Client: The target is a family 18 glycosyl hydrolase from unclassified Candidatus Frackibacter, possibly a single domain of it.

Target sequence: MGYDYHWCGGSPGPIAPIYWLEDVIKYSLLEIPKEKLILGLPTYGYDWELESNNFAQALSYSEIMKLLSKYDVDYYWDEEAATSYFKYQSVEEEHIVWFENLKSIKKKLDLIRKYELGGVVFWRLGLEDERIWTEIEKGL

Starting minibinder: MERFAVFFFDKNGKLVALNLDDDVSLEEVVAEAKKHGFTFLGEIDALPSLFYDDIIDAVEEAQQ

Consultant: All structures and binding changes discussed here are computational predictions, not observations.

Client: What does D21E do in the binder?

Consultant: It is expected to help. Binder position 21, in a loop, keeps its packing and salt bridge with target R124, and binder D23 now pairs with that arginine too. The longer glutamate may let the acidic loop settle better around the positive charge. This variant becomes the reference, our basis for comparison.

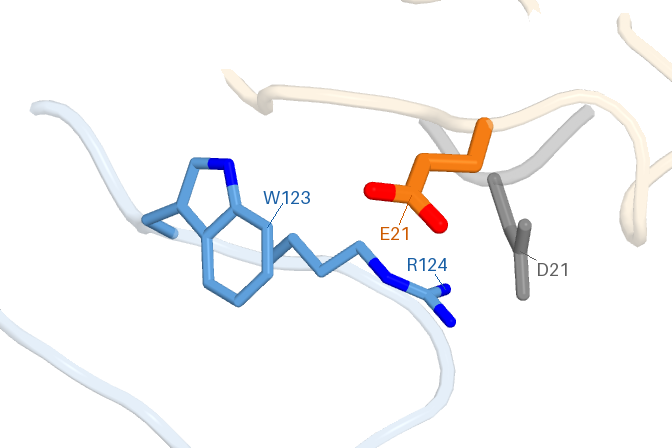
D21E beside target W123 and R124, with the old side chain gray, the new one orange and target residues blue. In every panel, a dashed line is a polar contact in that particular model; some don't hold up in repeat predictions, and the text doesn't count them.

Client: How about D10S, L50N and Q63N?

Consultant: They are predicted to boost binding greatly, and all are carried forward. In a binder loop, L50 rested against target M1. N50 keeps the backbone pairing with target I38 and adds hydrogen bonds to that backbone and to target Y3, which leucine's side chain cannot make. S10 gives up a hydrogen bond to target L140, position 63 stays off the interface, and binder F4 gains packing on target V121 and W123. N50 is a plausible contributor, but the credit cannot be divided.

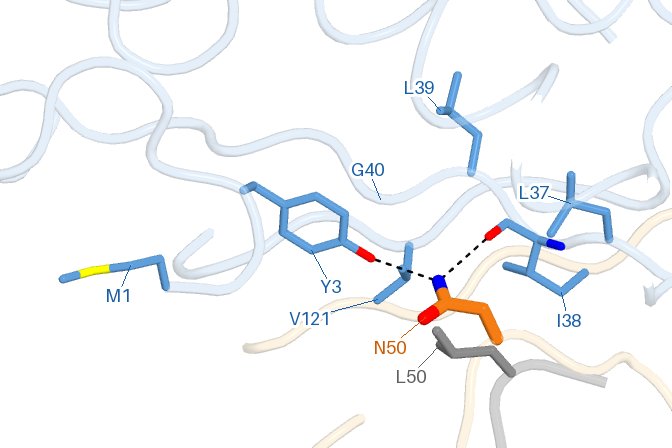
L50N with target M1, Y3, L37 and I38.

Client: What happens with F9Y, K14R, L18Y and Y52F?

Consultant: This variant ranks far lower, and its placement on the target is too uncertain to describe. In the reference, binder F9 lies against target E137 and L140, K14 hydrogen-bonds to the target's L117 backbone, L18 nestles against target F122, L125 and W133, and Y52 meets target K36 and I38. A tyrosine hydroxyl may be awkward in hydrophobic surroundings, but any of these replacements could be responsible.

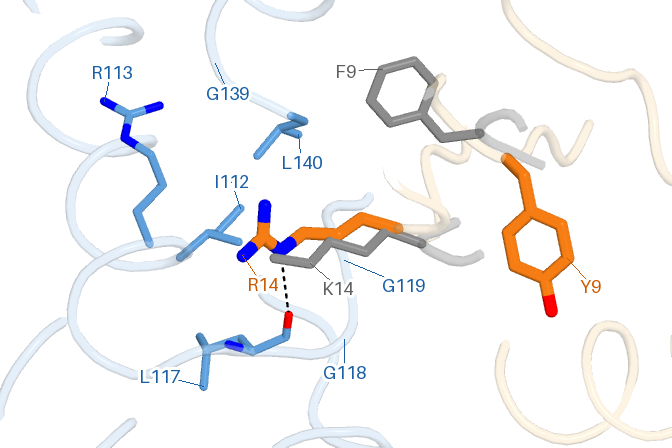
K14R and F9Y near target L117, G118, G139 and L140.

Client: And A17Y, L18M, E21S and E32W?

Consultant: The calculation strongly disfavors them. Binder A17 belongs to the second strand, which pairs with the target backbone at V120 and F122. Tyrosine preserves that pairing and reaches target I38, while M18 keeps leucine's partners. S21 loses a backbone bond to target L125, which W32 now touches from the first helix. The binder shifts, perhaps to accommodate the added bulk.

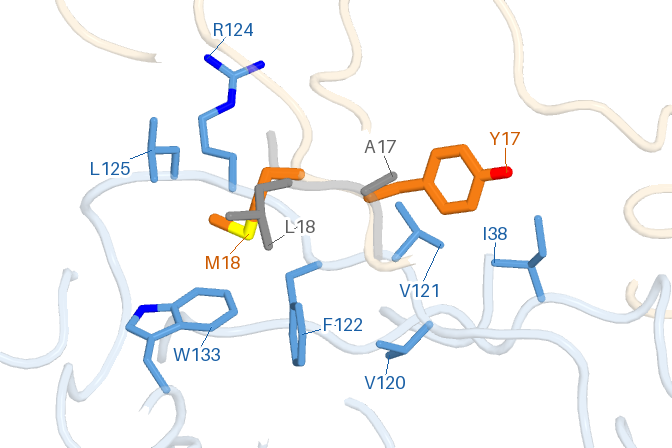
A17Y and L18M with target I38, V121, F122, L125 and W133.

Client: What about L47I, Y52V and I56L?

Consultant: They are expected to hurt badly. Binder L47 lies on target V121 and W123, a contact isoleucine fails to keep. V52 abandons tyrosine's hold on target K36 and I38 and touches target Y3 instead, while L56 only grazes target M1. Hydrophobic character alone seems insufficient here, and side-chain shape probably matters.

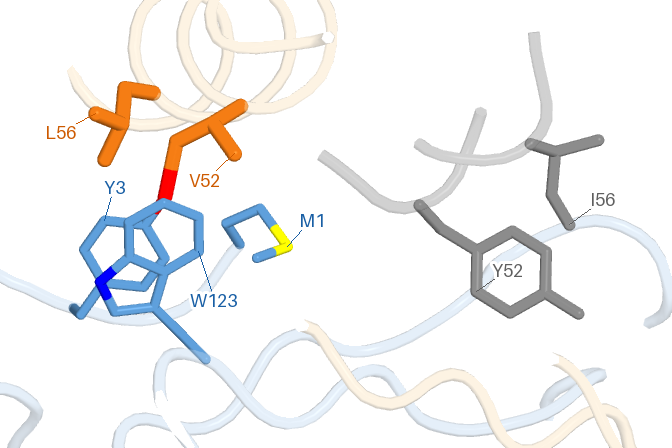
Y52V and I56L near target M1, Y3 and W123, with the old binder overlaid on the new pose.

Client: How do F4L, F38Q and F51I fare?

Consultant: They are predicted to be very harmful, and no reliable bound arrangement emerges. Each removes a binder ring from the interface: F4 from target V121 and W123, F38 from target W133, I136, E137 and L140, and F51 from target I32 and K36. Polar glutamine looks poorly suited to the largely hydrophobic patch under binder position 38, though its effect is not isolated.

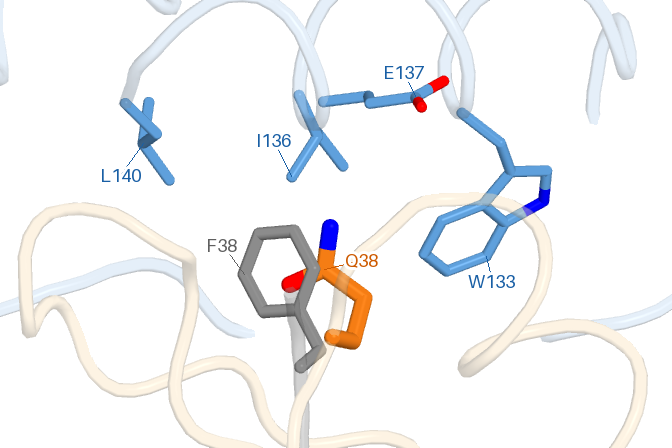
F38Q with target W133, I136, E137 and L140.

Client: What follows from L15V, E21P and N50E?

Consultant: Predicted binding diminishes sharply. Binder V15 maintains the strand pairing and touches target I38, while P21 trades a backbone bond to target L125 for packing on target R124 and L125. E50 loses all of asparagine's hydrogen bonds to target Y3 and I38, making it a reasonable suspect.

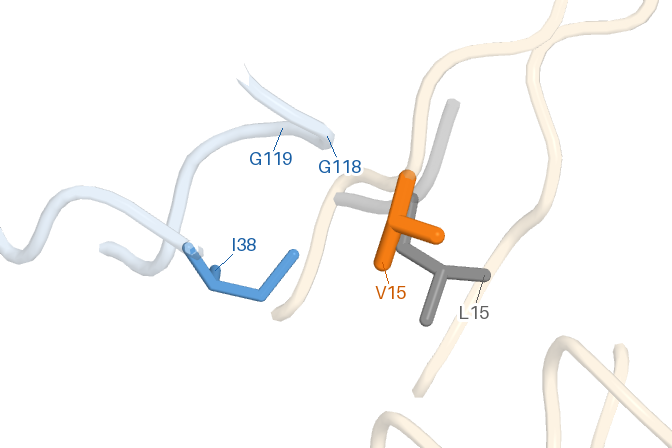
L15V beside target I38, G118 and G119.

Client: What does L18G do alone?

Consultant: It ranks much lower. Leucine on the binder's second strand fills the space against target F122, L125 and W133, whereas glycine offers only glancing contact. The binder shifts, and its F4 comes off target V121 and W123. In this reference, the leucine appears to steady the whole arrangement.

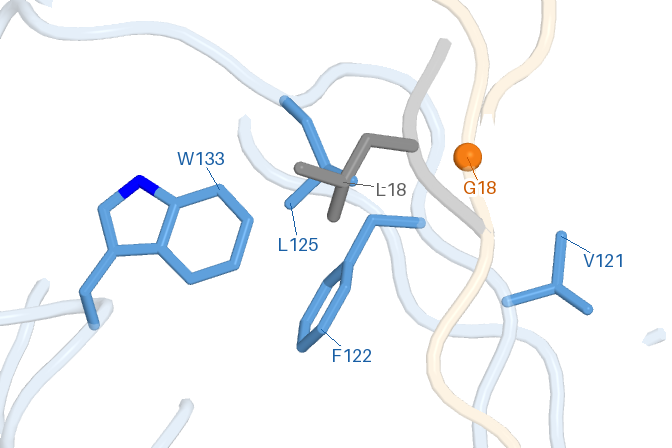
L18G with target V121, F122, L125 and W133.

Client: And E21P by itself?

Consultant: It is predicted to be harmless but no improvement, so the reference stays. Proline lacks a backbone NH and loses the bond to target L125, but it leans on target R124 and L125, and binder N19 gains hydrogen bonds to target W123 and R124. These changes may balance. That suggests L15V, N50E or the combination caused the earlier drop.

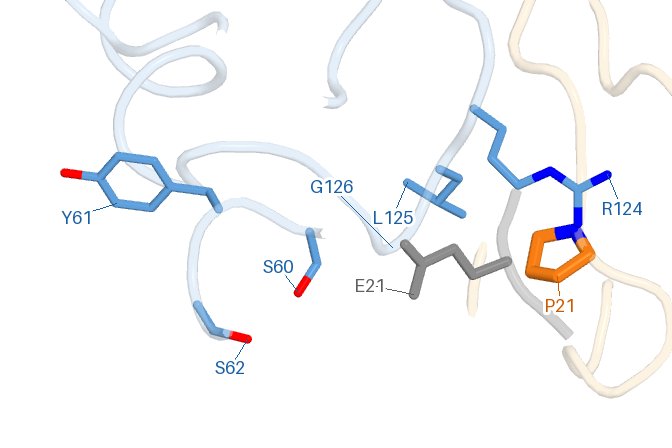
E21P near target R124, L125 and G126.

Client: What about L18G with K35R, A46N and F51N?

Consultant: The calculation favors this variant, and it becomes the reference. Binder G18 again makes little contact, N51 merely brushes target I32 and K36 where phenylalanine packed, and positions 35 and 46 have no lasting target partner. Elsewhere, binder E2 gains a salt bridge and L20 a backbone hydrogen bond, both with target R124, and V16 reaches target F122. These gains may compensate, but the contacts do not explain why glycine is tolerated in this company and not alone.

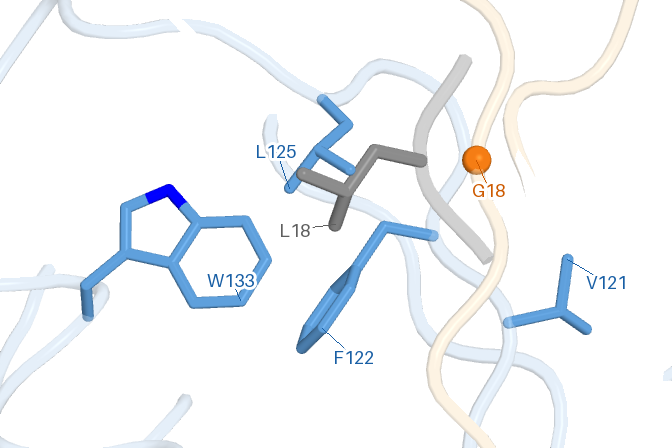
L18G, as part of the combined variant, with target V121, F122, L125 and W133.

Client: How does L15F compare?

Consultant: It is expected to hurt, so it is dropped. The binder strand still pairs with target G118 and V120, and the ring adds contact with target I38, but binder Y52 loses its packing on target G118. The larger side chain may crowd this shared area, so an added contact need not be a net gain.

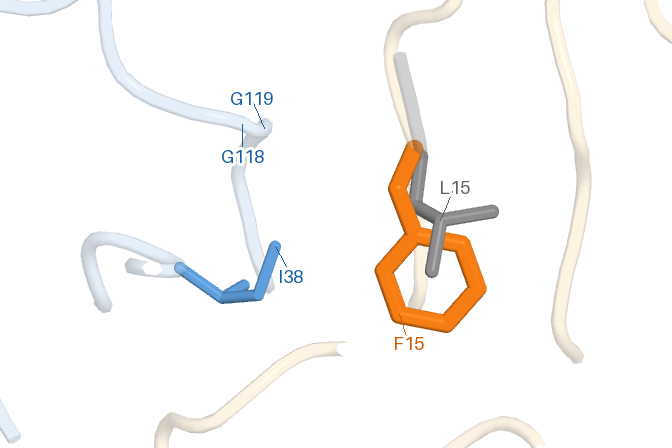
L15F beside target I38, G118 and G119.

Client: What comes of F4Y, L20E, F38L and Y52A?

Consultant: They are heavily disfavored by the calculation. Binder Y4 leaves target V121 and W123, and E20 loses the backbone bond to target R124. L38 still reaches target W133 and I136 but not E137 or L140, and A52 no longer touches target G118. Binder E2 also loses its salt bridge. With contacts thinning in so many places, no one replacement can be blamed.

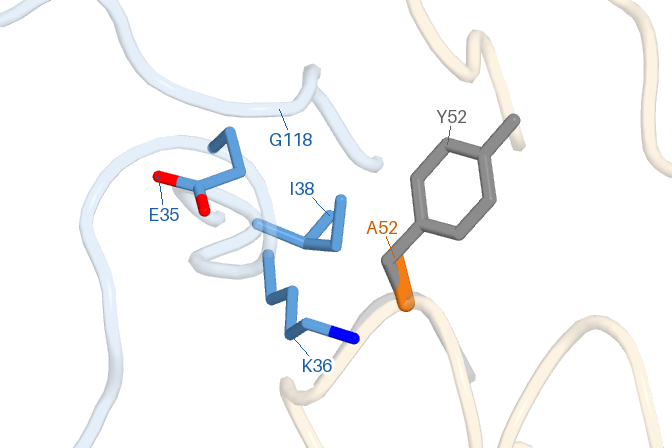
Y52A with target E35, K36, I38 and G118.

Client: And E2R, G18V and N19V?

Consultant: These rank far below the reference. R2 puts a positive charge where the binder had a salt bridge to target R124, and that contact disappears. V19 keeps its backbone bonds but loses packing on the same arginine. V18 restores hydrophobic contact with target L125 and W133, yet the binder shifts and its F4 and F7 lose their packing. Refilling position 18 is not enough in this combination.

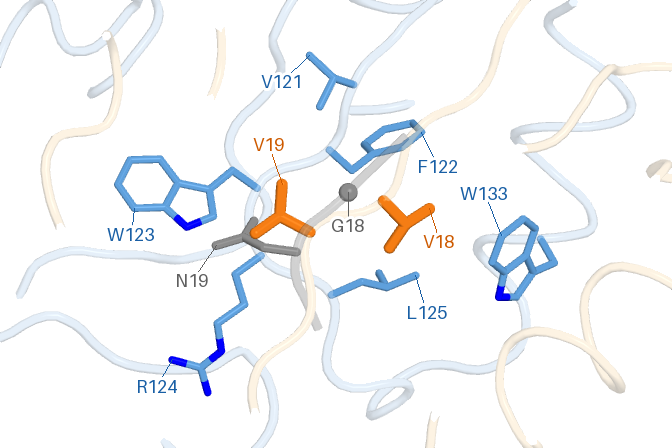
N19V and G18V with target F122, W123, R124, L125 and W133.

Client: What is the outlook for A17G, L20F and E21I?

Consultant: They are predicted to diminish binding substantially. Binder G17 retains the strand pairing but has no methyl group to set against target V121, and its flexibility may loosen the strand. F20 stays on target L125 but loses the backbone bond to target R124. I21 removes a possible repulsion from target E128, though any benefit is apparently outweighed.

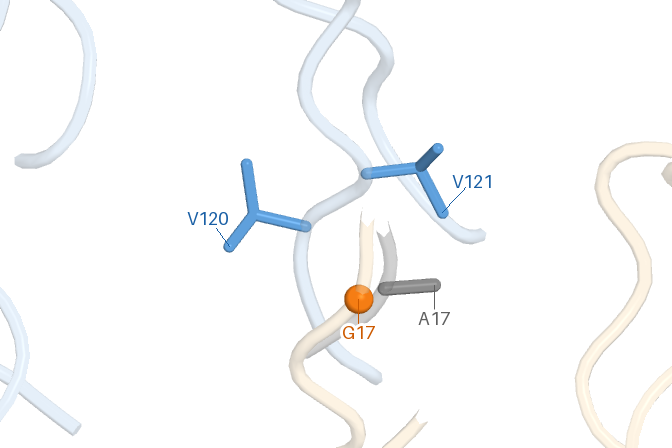
A17G beside target V120 and V121.

Client: What does E32I change?

Consultant: It ranks about level with the reference and is not kept. On the binder's first helix, isoleucine touches target L127 and W133 as glutamate did, and adds target E130. Binder R35 gains a salt bridge to target E130, while binder H36 loses packing on target E137. Position 32 seems to accept either a charged or a hydrophobic side chain that supplies some carbon surface.

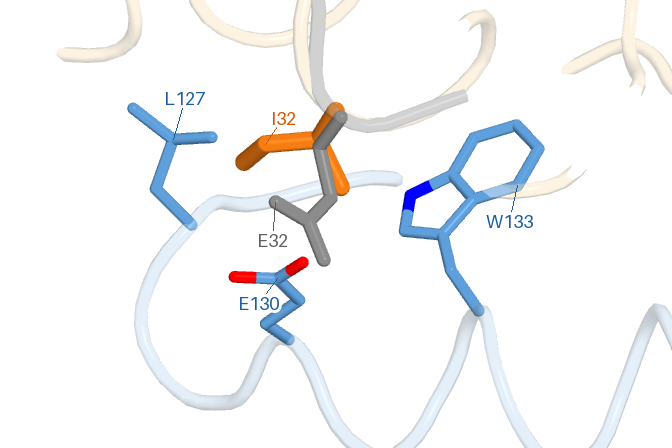
E32I with target L127, E130 and W133.

Client: How about F9R, L20E and F38I?

Consultant: They are expected to hurt a great deal. Binder F9 and F38 both cover target E137 and L140, and neither replacement does. R9 finds no stable partner despite the nearby glutamate, and I38 reaches only target W133 and I136. Binder E20 scarcely meets target L125. Losing hydrophobic cover at these sites is a likely explanation.

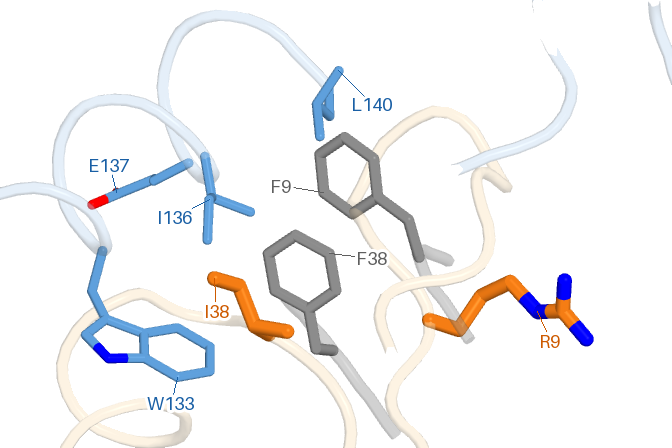
F38I and F9R with target W133, I136, E137 and L140.

Client: What happens with F4Q, A17I and N19F?

Consultant: The predicted effect is severely harmful. Binder Q4 loses the ring's contact with target V121 and W123. F19 now packs on that pair but leaves target R124, and I17 extends to target I38. The backbone pairing survives, while binder E2 loses its salt bridge and F7 comes off target W133. Extra bulk along the strand does not appear to make up for these losses.

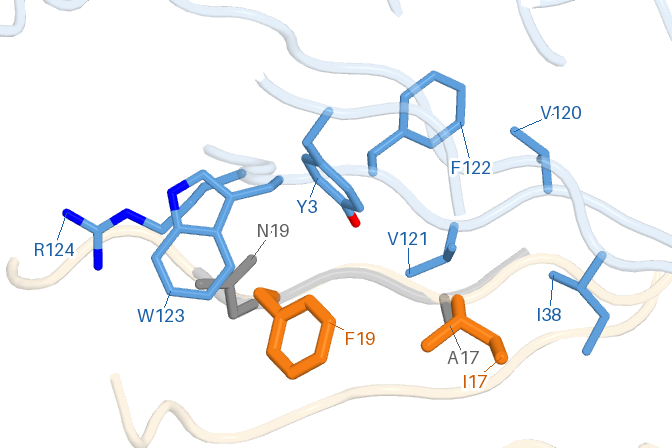
N19F and A17I with target I38, V121, F122, W123 and R124.

Client: Which design comes out best overall?

Consultant: The one carrying D10S, L18G, D21E, K35R, A46N, L50N, F51N and Q63N. It ranks far above the start, with a confidently predicted interface.

Its sequence is: MERFAVFFFSKNGKLVAGNLEDDVSLEEVVAEAKRHGFTFLGEIDNLPSNNYDDIIDAVEEANQ

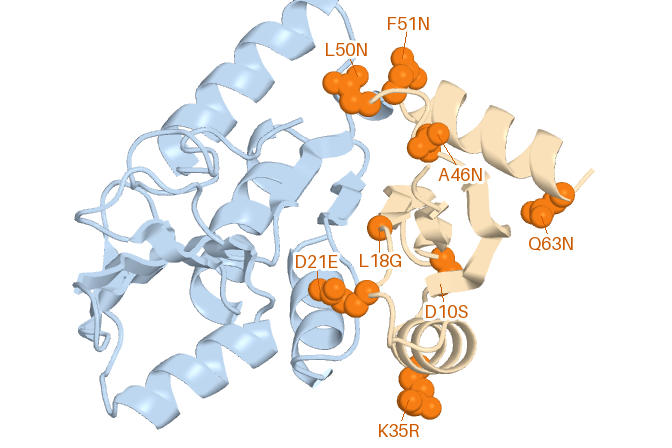
The final complex, with the target pale blue, the binder pale orange and side chains that differ from the start as orange spheres.

Client: So what does this target want from a binder?

Consultant: The predictions favor backbone pairing from binder positions 15, 17 and 19 to target G118, V120, F122 and L125, with leucine at 15, small alanine at 17 and asparagine at 19. Around that strand, they favor phenylalanines: binder F4 on target V121 and W123, F7 on target W133, and F9 and F38 toward target E137 and L140. Binder L20 covers target L125, with acidic E2 and E21 near target R124, although proline also serves at 21. On the other flank, binder N50 and Y52 provide hydrogen bonds and packing around target K36 and I38.

The calculations argue against enlarging binder position 15 to phenylalanine or removing L18 without accompanying changes. They also disfavor variants that replace the rings at 4, 9, 38 or 52, alter A17, put glutamate at 20 or 50, or reverse the charge at 2. Those replacements appear only in combinations, so each individual warning is an inference.